Reading changes to a minibinder against a Vibrio protein

The target is ABC-three component system middle component 6, from Vibrio, possibly a single domain of it: MIINNVQSPTLSLYYIGANIISLIKGHQFNSICPTLLFHEYCKKFNIISYSYFVNGLDWLYITQTIDINDHGDLLLCNL

The starting minibinder is: PELSEIIDKLLLKAWRELYREAKKKSKKEFREYGNKIEAEILKKASEEEREDIIAIFEALMNALLGEEDDN

The predicted pose of the binder on its target:
Amino acid sequence: MIINNVQSPTLSLYYIGANIISLIKGHQFNSICPTLLFHEYCKKFNIISYSYFVNGLDWLYITQTIDINDHGDLLLCNL
Amino acid sequence: PELSEIIDKLLLKAWRELYREAKKKSKKEFREYGNKIEAEILKKASEEEREDIIAIFEALMNALLGEEDDN
């Protein structure tokens, strides 16, 4: 159902964030541009809006899971 | 169906703990730790919340364990 495509906003952020981590880990490079990551997300998991995808990135950034380098590419924080 | 405020706070705490602990524990220890946290949260979850919580933990644990699996 489109109106209820997420059971709660926080639930969607956890699920999307975990899937993004899995995608970034699958890349050989330390970084990936957000546009390519979004396309790969939609191919591997499910089609989501770019707005939902960006919300997932924001969540990962706020939780210190990802960072953005000087080129605008995303990378997992070195823990 | 929505997550209760208590479950939401527990999931946020679990997310931060698991991501932080992923490099500090062996793969086996990390899996056991994640399973323990999941079980504790499931004890407080409604029946409607249980499947969502299980799916979240499966996705997160798979993402984090794959990072250490190829050692």
């Amino acid at each position: 159902m489109i109106i209820n495509n997420v059971q709660s906003p926080t639930l969607s952020l956890y699920y999307i964030g975990a899937n993004i981590i899995s995608l970034i880990k699958g890349h050989q490079f330390n970084s990936i541009c957000p546009t390519l990551l979004f396309h790969e997300y939609c191919k591997k998991f499910n089609i989501i809006s770019y707005s939902y995808f960006v919300n997932g990135l924001d969540w990962l950034y706020i939780t210190q899971t990802i960072d953005i380098n000087d080129h605008g590419d995303l990378l997992l924080c070195n823990l | 169906p929505e997550l209760s405020e208590i479950i939401d706070k527990l999931l946020l705490k679990a997310w931060r703990e698991l991501y932080r602990e992923a490099k500090k524990k062996s793969k086996k220890e990390f899996r056991e730790y994640g399973n323990k946290i999941e079980a504790e949260i499931l004890k407080k979850a409604s029946e409607e919340e249980r499947e969502d919580i299980i799916a979240i933990f499966e996705a997160l644990m798979n993402a984090l364990l794959g990072e250490e699996d190829d050692n």

Nothing here was tested in a lab, so every structure and every effect on binding is a model's prediction.

Does E2P/Y19V make the binder stickier in the prediction? Its Glu2, in the opening loop, and Tyr19, in the first helix, have no known partners, because the starting design cannot be placed reliably.

Yes, it is predicted to be far stickier. Val19 rests against the target's Thr65, while Pro2 makes no lasting contact. The smaller valine may let the helix settle, though either change could be responsible. This candidate becomes the incumbent, the design that later changes build on and are compared with.

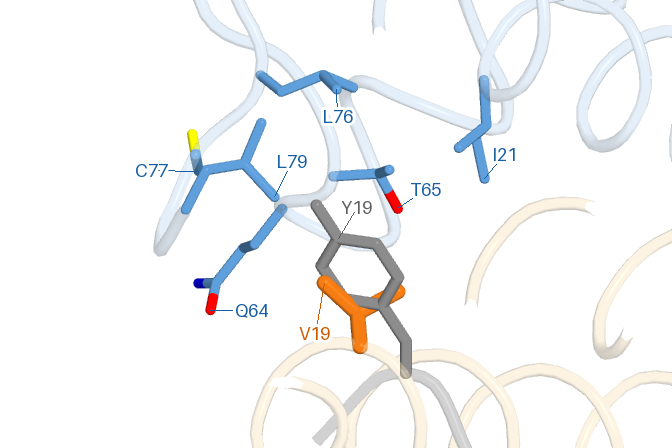
Y19V near the target's Ile21, Thr65 and Leu79, with the old side chain gray, the new one orange and target residues blue. The close-ups each come from a single predicted structure, whose polar contacts are dashed; only those that persist from model to model count as bonds in the text.

Does D8N/R16A compromise binding? In the binder's first helix, Asp8 hydrogen-bonds to the target's Tyr14, and Arg16 leans on the target's Thr63.

No, predicted binding is intact, at about the same level. Asn8 keeps the hydrogen bond and Ala16 still meets Thr63, so neither charge seems essential. The incumbent stays.

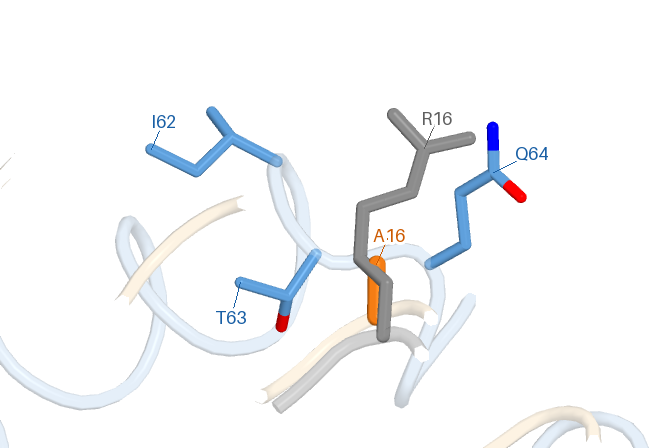
R16A beside the target's Ile62, Thr63 and Gln64.

Could you tell me whether A63Q improves affinity? Ala63, in the binder's third helix, nestles against the target's Ile21 and Ser22, and has a backbone hydrogen bond with its Lys25.

No, predicted affinity drops sharply, and the binder loses its defined position. Glutamine probably needs more room than this close approach offers.

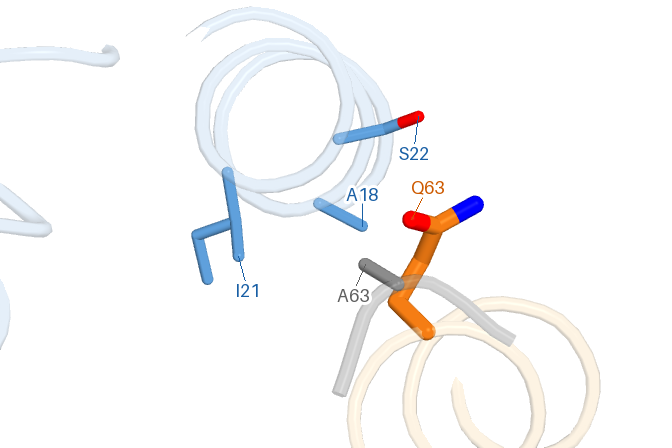
A63Q with the target's Ala18, Ile21 and Ser22.

Does binding get worse or better with L3I/R16S? The binder's Leu3, in the opening loop, lies against the target's Tyr14, and Arg16 against its Thr63.

Worse, most likely. Ile3 has no lasting partner and Ser16 only grazes Thr63. Both contacts fade, so the cost cannot be assigned to either change.

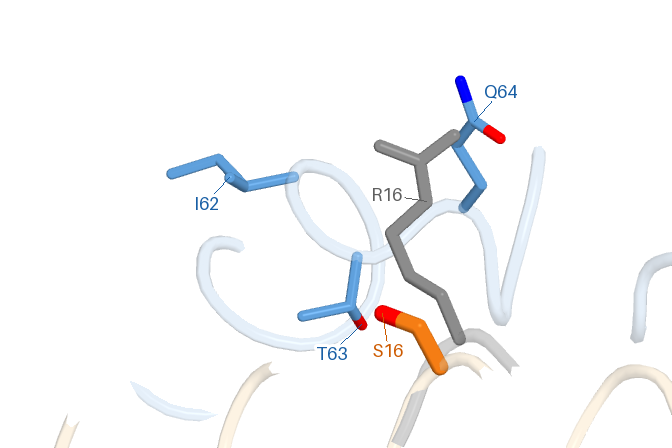
R16S near the target's Ile62, Thr63 and Gln64.

Should I expect L3W/W15Y to boost binding? Leu3 touches the target's Tyr14. Trp15, in the binder's first helix, fills a hollow lined by the target's Tyr14, Gly17, Ala18, Ile21, Trp59, Leu60 and Thr63, and hydrogen-bonds to Thr63 and Thr65.

No, expect a steep decline, with no dependable placement. Tyrosine may fill the hollow poorly, although the bulky Trp3 could also contribute.

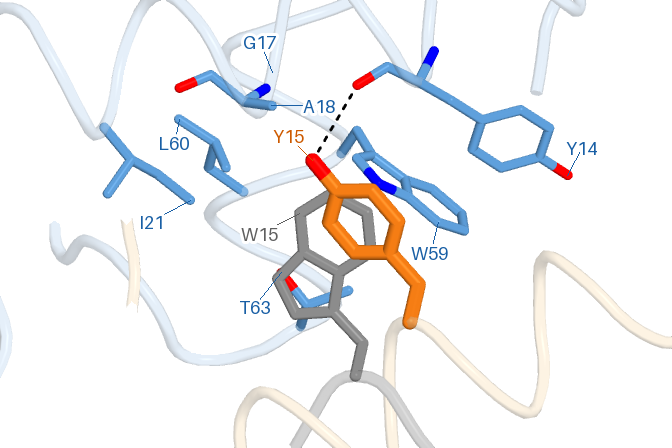
W15Y among the target's Tyr14, Ile21, Trp59, Leu60 and Thr63.

Is L11E/L12R enhancing, neutral or detrimental? In the binder's first helix, Leu11 contacts the target's Tyr14, and Leu12 covers its Trp59, Ile62 and Thr63.

Strongly detrimental, in the prediction, and no clear complex emerges. Charged groups are costly to bury against largely nonpolar surfaces, which could apply at either position.

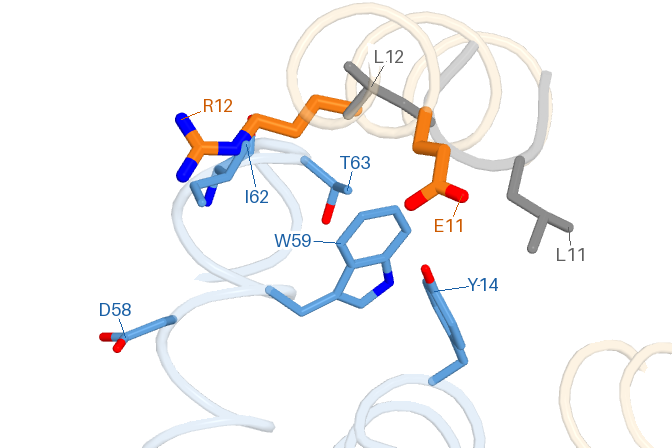
L11E/L12R overlaid on the incumbent's pose, with the target's Tyr14, Trp59, Ile62 and Thr63.

Does L11Q alone make the binder stickier? It replaces the leucine that sits against the target's Tyr14.

No, it is predicted to be far less sticky, and its placement is uncertain. Even an uncharged polar side chain fares badly, suggesting that position 11 needs a hydrophobic one. Glu11 could therefore explain the previous result by itself.

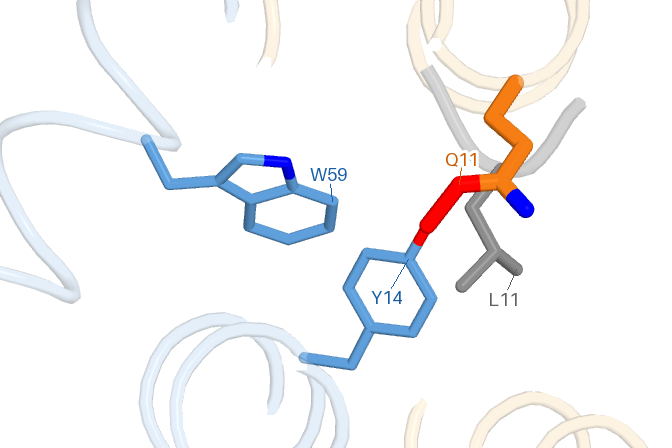
L11Q beside the target's Tyr14 and Trp59.

Does R16D compromise binding? The binder's Arg16 rests on the target's Thr63.

Yes, predicted binding is compromised. Asp16 finds no steady partner, and the binder's Leu3 leaves the target's Tyr14, although Asp8 gains a backbone hydrogen bond to that tyrosine. Since alanine kept the Thr63 contact, short polar side chains, which also favor helices less, may be the problem at position 16.

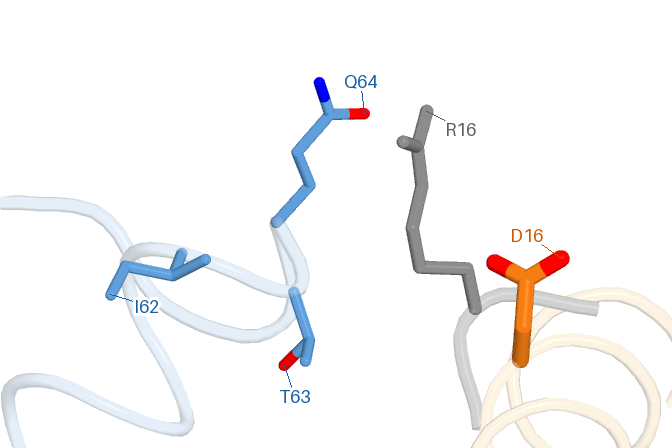
R16D near the target's Ile62, Thr63 and Gln64.

Could you tell me whether D8A/V19Q improves affinity? The binder's Asp8 hydrogen-bonds to the target's Tyr14, and Val19 touches its Thr65.

No, computed affinity falls a long way, and the model cannot settle on a pose. Alanine cannot make a side-chain hydrogen bond, and glutamine is longer and more polar than valine. Either could matter.

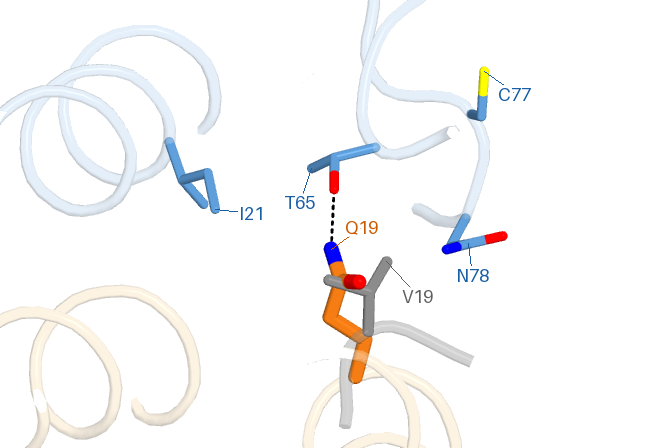
V19Q with the target's Ile21, Thr65, Cys77 and Asn78.

Does binding get worse or better with D8K/A63V? The binder's Asp8 bonds to the target's Tyr14, while Ala63 fits against its Ile21 and Ser22 and has a backbone bond with Lys25.

Much worse, most likely, with no reliable arrangement. Valine may crowd position 63, as glutamine seemed to, but lysine also cannot accept a hydrogen bond as aspartate's side chain can.

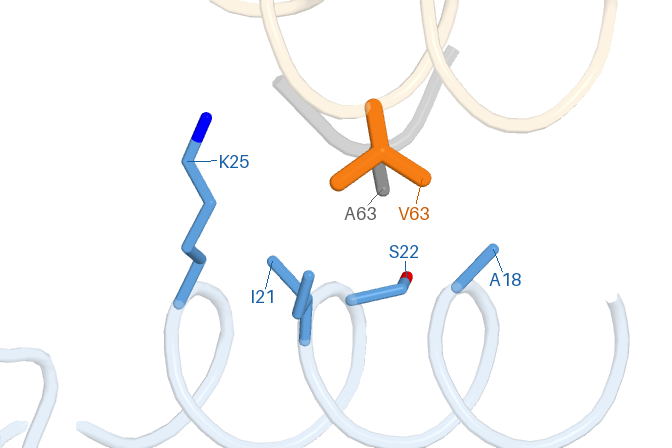
A63V against the target's Ala18, Ile21, Ser22 and Lys25.

Should I expect L3M to boost binding? The binder's Leu3 lies on the target's Tyr14.

No, expect essentially no change. Met3 only brushes the ring, so this loop contact can apparently loosen at little cost. The incumbent keeps leucine.

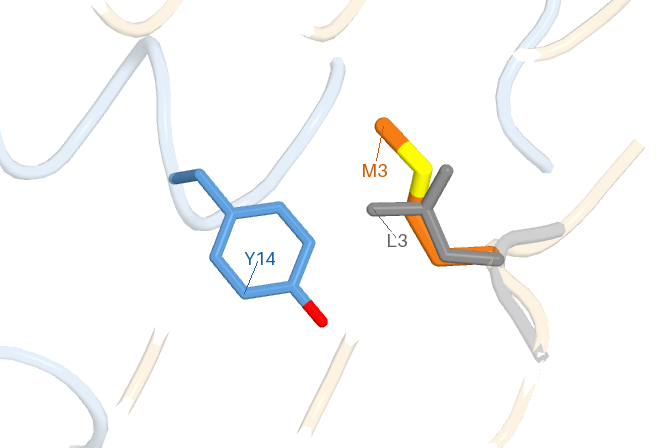
L3M next to the target's Tyr14.

Is L12A/A22F enhancing, neutral or detrimental? The binder's Leu12 contacts the target's Trp59, Ile62 and Thr63, while Ala22, farther along the same helix, has no regular partner.

Enhancing, in the prediction, and this candidate becomes the incumbent. Ala12 retains only Trp59, Phe22 lightly touches the target's Leu79, and the binder's Leu60 now reaches the target's Ala18. The binder may seat itself differently, but the two changes cannot be credited separately.

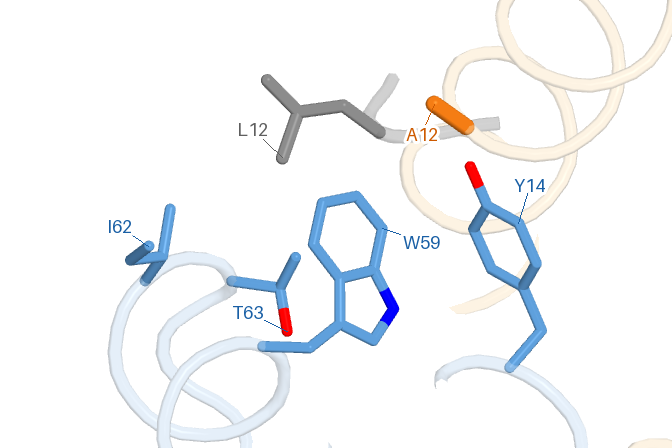
L12A with the target's Tyr14, Trp59, Ile62 and Thr63.

Does D8G/A63V make the binder stickier? Its Asp8 now lies against the target's Tyr14, with hydrogen bonds that include one through the backbone. Ala63 still meets the target's Ile21, Ser22 and Lys25.

No, it is predicted to be far less sticky, and its position becomes unclear. Crowding at position 63 again fits, but glycine also removes Asp8's side chain and may loosen the helix.

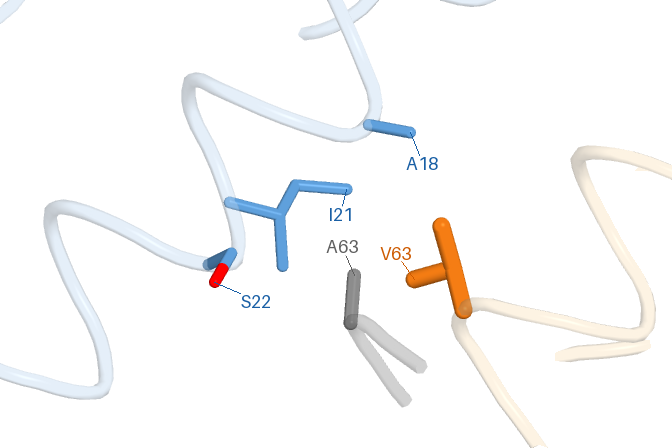
A63V beside the target's Ala18, Ile21 and Ser22.

Does W15F compromise binding? The binder's Trp15 occupies the hollow between the target's Tyr14, Ile21 and Trp59, hydrogen-bonding to its Thr63.

Yes, predicted binding is badly compromised. Phe15 keeps Ile21, Trp59 and Leu60 but loses Tyr14, Gly17, Ala18 and Thr63, and the binder's Arg16 also leaves Thr63. Tryptophan's broad ring system and hydrogen-bonding nitrogen probably both matter, consistent with the earlier tyrosine result.

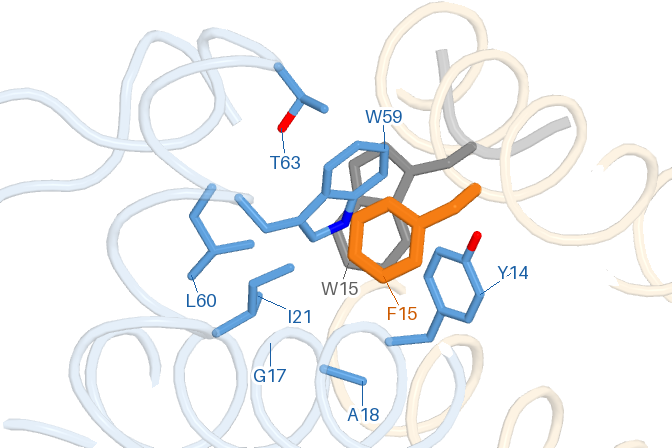
W15F among the target's Tyr14, Ala18, Ile21, Trp59, Leu60 and Thr63.

Could you tell me whether A12P improves affinity? Ala12, within the binder's first helix, touches the target's Trp59.

No, predicted affinity drops steeply. Pro12 still touches Trp59, and the binder's Val19 picks up the target's Thr65, while its Leu60 loses the target's Ala18. These shifts explain little. Proline lacks the backbone hydrogen a helix needs and may distort the one carrying Trp15.

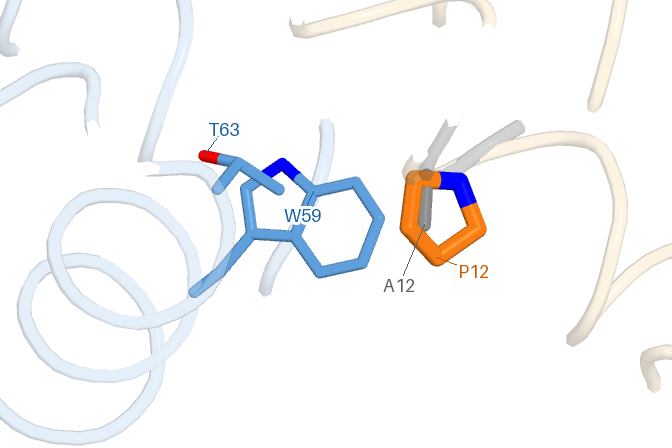
A12P near the target's Trp59 and Thr63, with the old binder overlaid on the new pose.

Does binding get worse or better with L3F? The binder's Leu3 rests against the target's Tyr14.

Better, most likely, making this the new incumbent. Phe3 meets the same tyrosine, and its flat ring may match that surface better than leucine, isoleucine or methionine does.

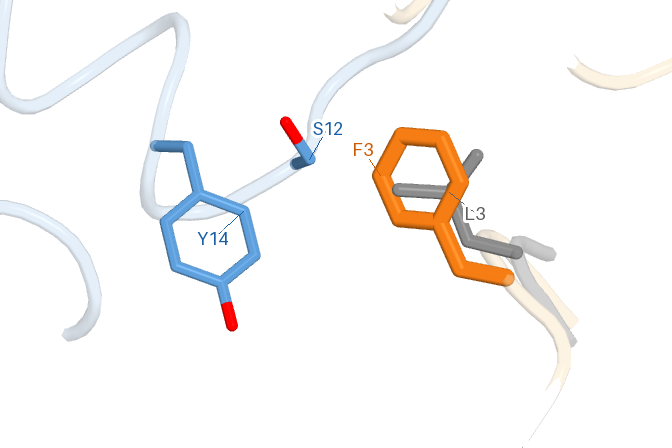
L3F with the target's Ser12 and Tyr14.

Should I expect A59H to boost binding? Ala59, in the binder's third helix, sits against the target's Tyr15.

No, expect a large decline. His59 keeps Tyr15, reaches the target's Ala18 and hydrogen-bonds to its Asn19. The binder's Trp15 also gains a bond to the target's Thr65, and Val19 meets Thr65 and Leu79. However, the binder's Asp8 loses its backbone bond and close fit with the target's Tyr14, and Asp52 leaves the target's Pro9. The larger side chain may tilt the binder, so new contacts need not mean a better fit.

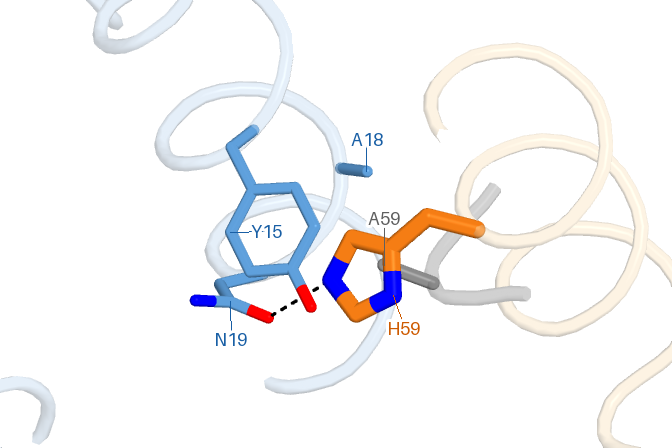
A59H beside the target's Tyr15, Ala18 and Asn19.

The best design carries E2P/L3F/L12A/Y19V/A22F. It has a confidently modelled interface and is predicted to bind far better than the start: PPFSEIIDKLLAKAWRELVREFKKKSKKEFREYGNKIEAEILKKASEEEREDIIAIFEALMNALLGEEDDN

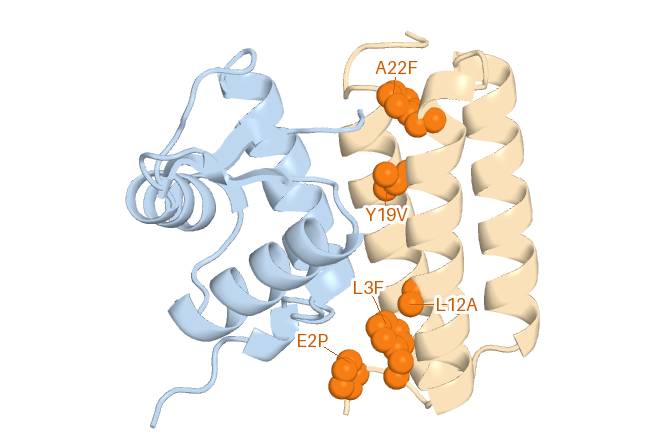
The final complex, with the target pale blue, the binder pale orange and side chains that differ from the start as orange spheres.

The predictions favor a binder with tryptophan at position 15, filling the target's hollow and hydrogen-bonding to Thr63. Around the target's Tyr14, they favor phenylalanine at binder position 3, leucine at 11 and probably a hydrogen-bond acceptor, aspartate or asparagine, at 8. Arginine or alanine appears to suit position 16. Val19, Ala12 and Phe22 belong to the favored design, though each arrived alongside another change. The binder's Phe22, Lys23 and Leu64 gather at the target's Leu79.

The binder's third helix supplies the rest, with Asp52 at the target's Pro9, Ala55 and Ile56 at its Tyr15, Leu60 at its Ala18, and backbone bonds from Ala63 and Leu64 to its Lys25. The predictions favor keeping alanine at positions 59 and 63, where space seems tight. They argue against smaller rings at 15, polar side chains at 11, aspartate at 16 and proline at 12.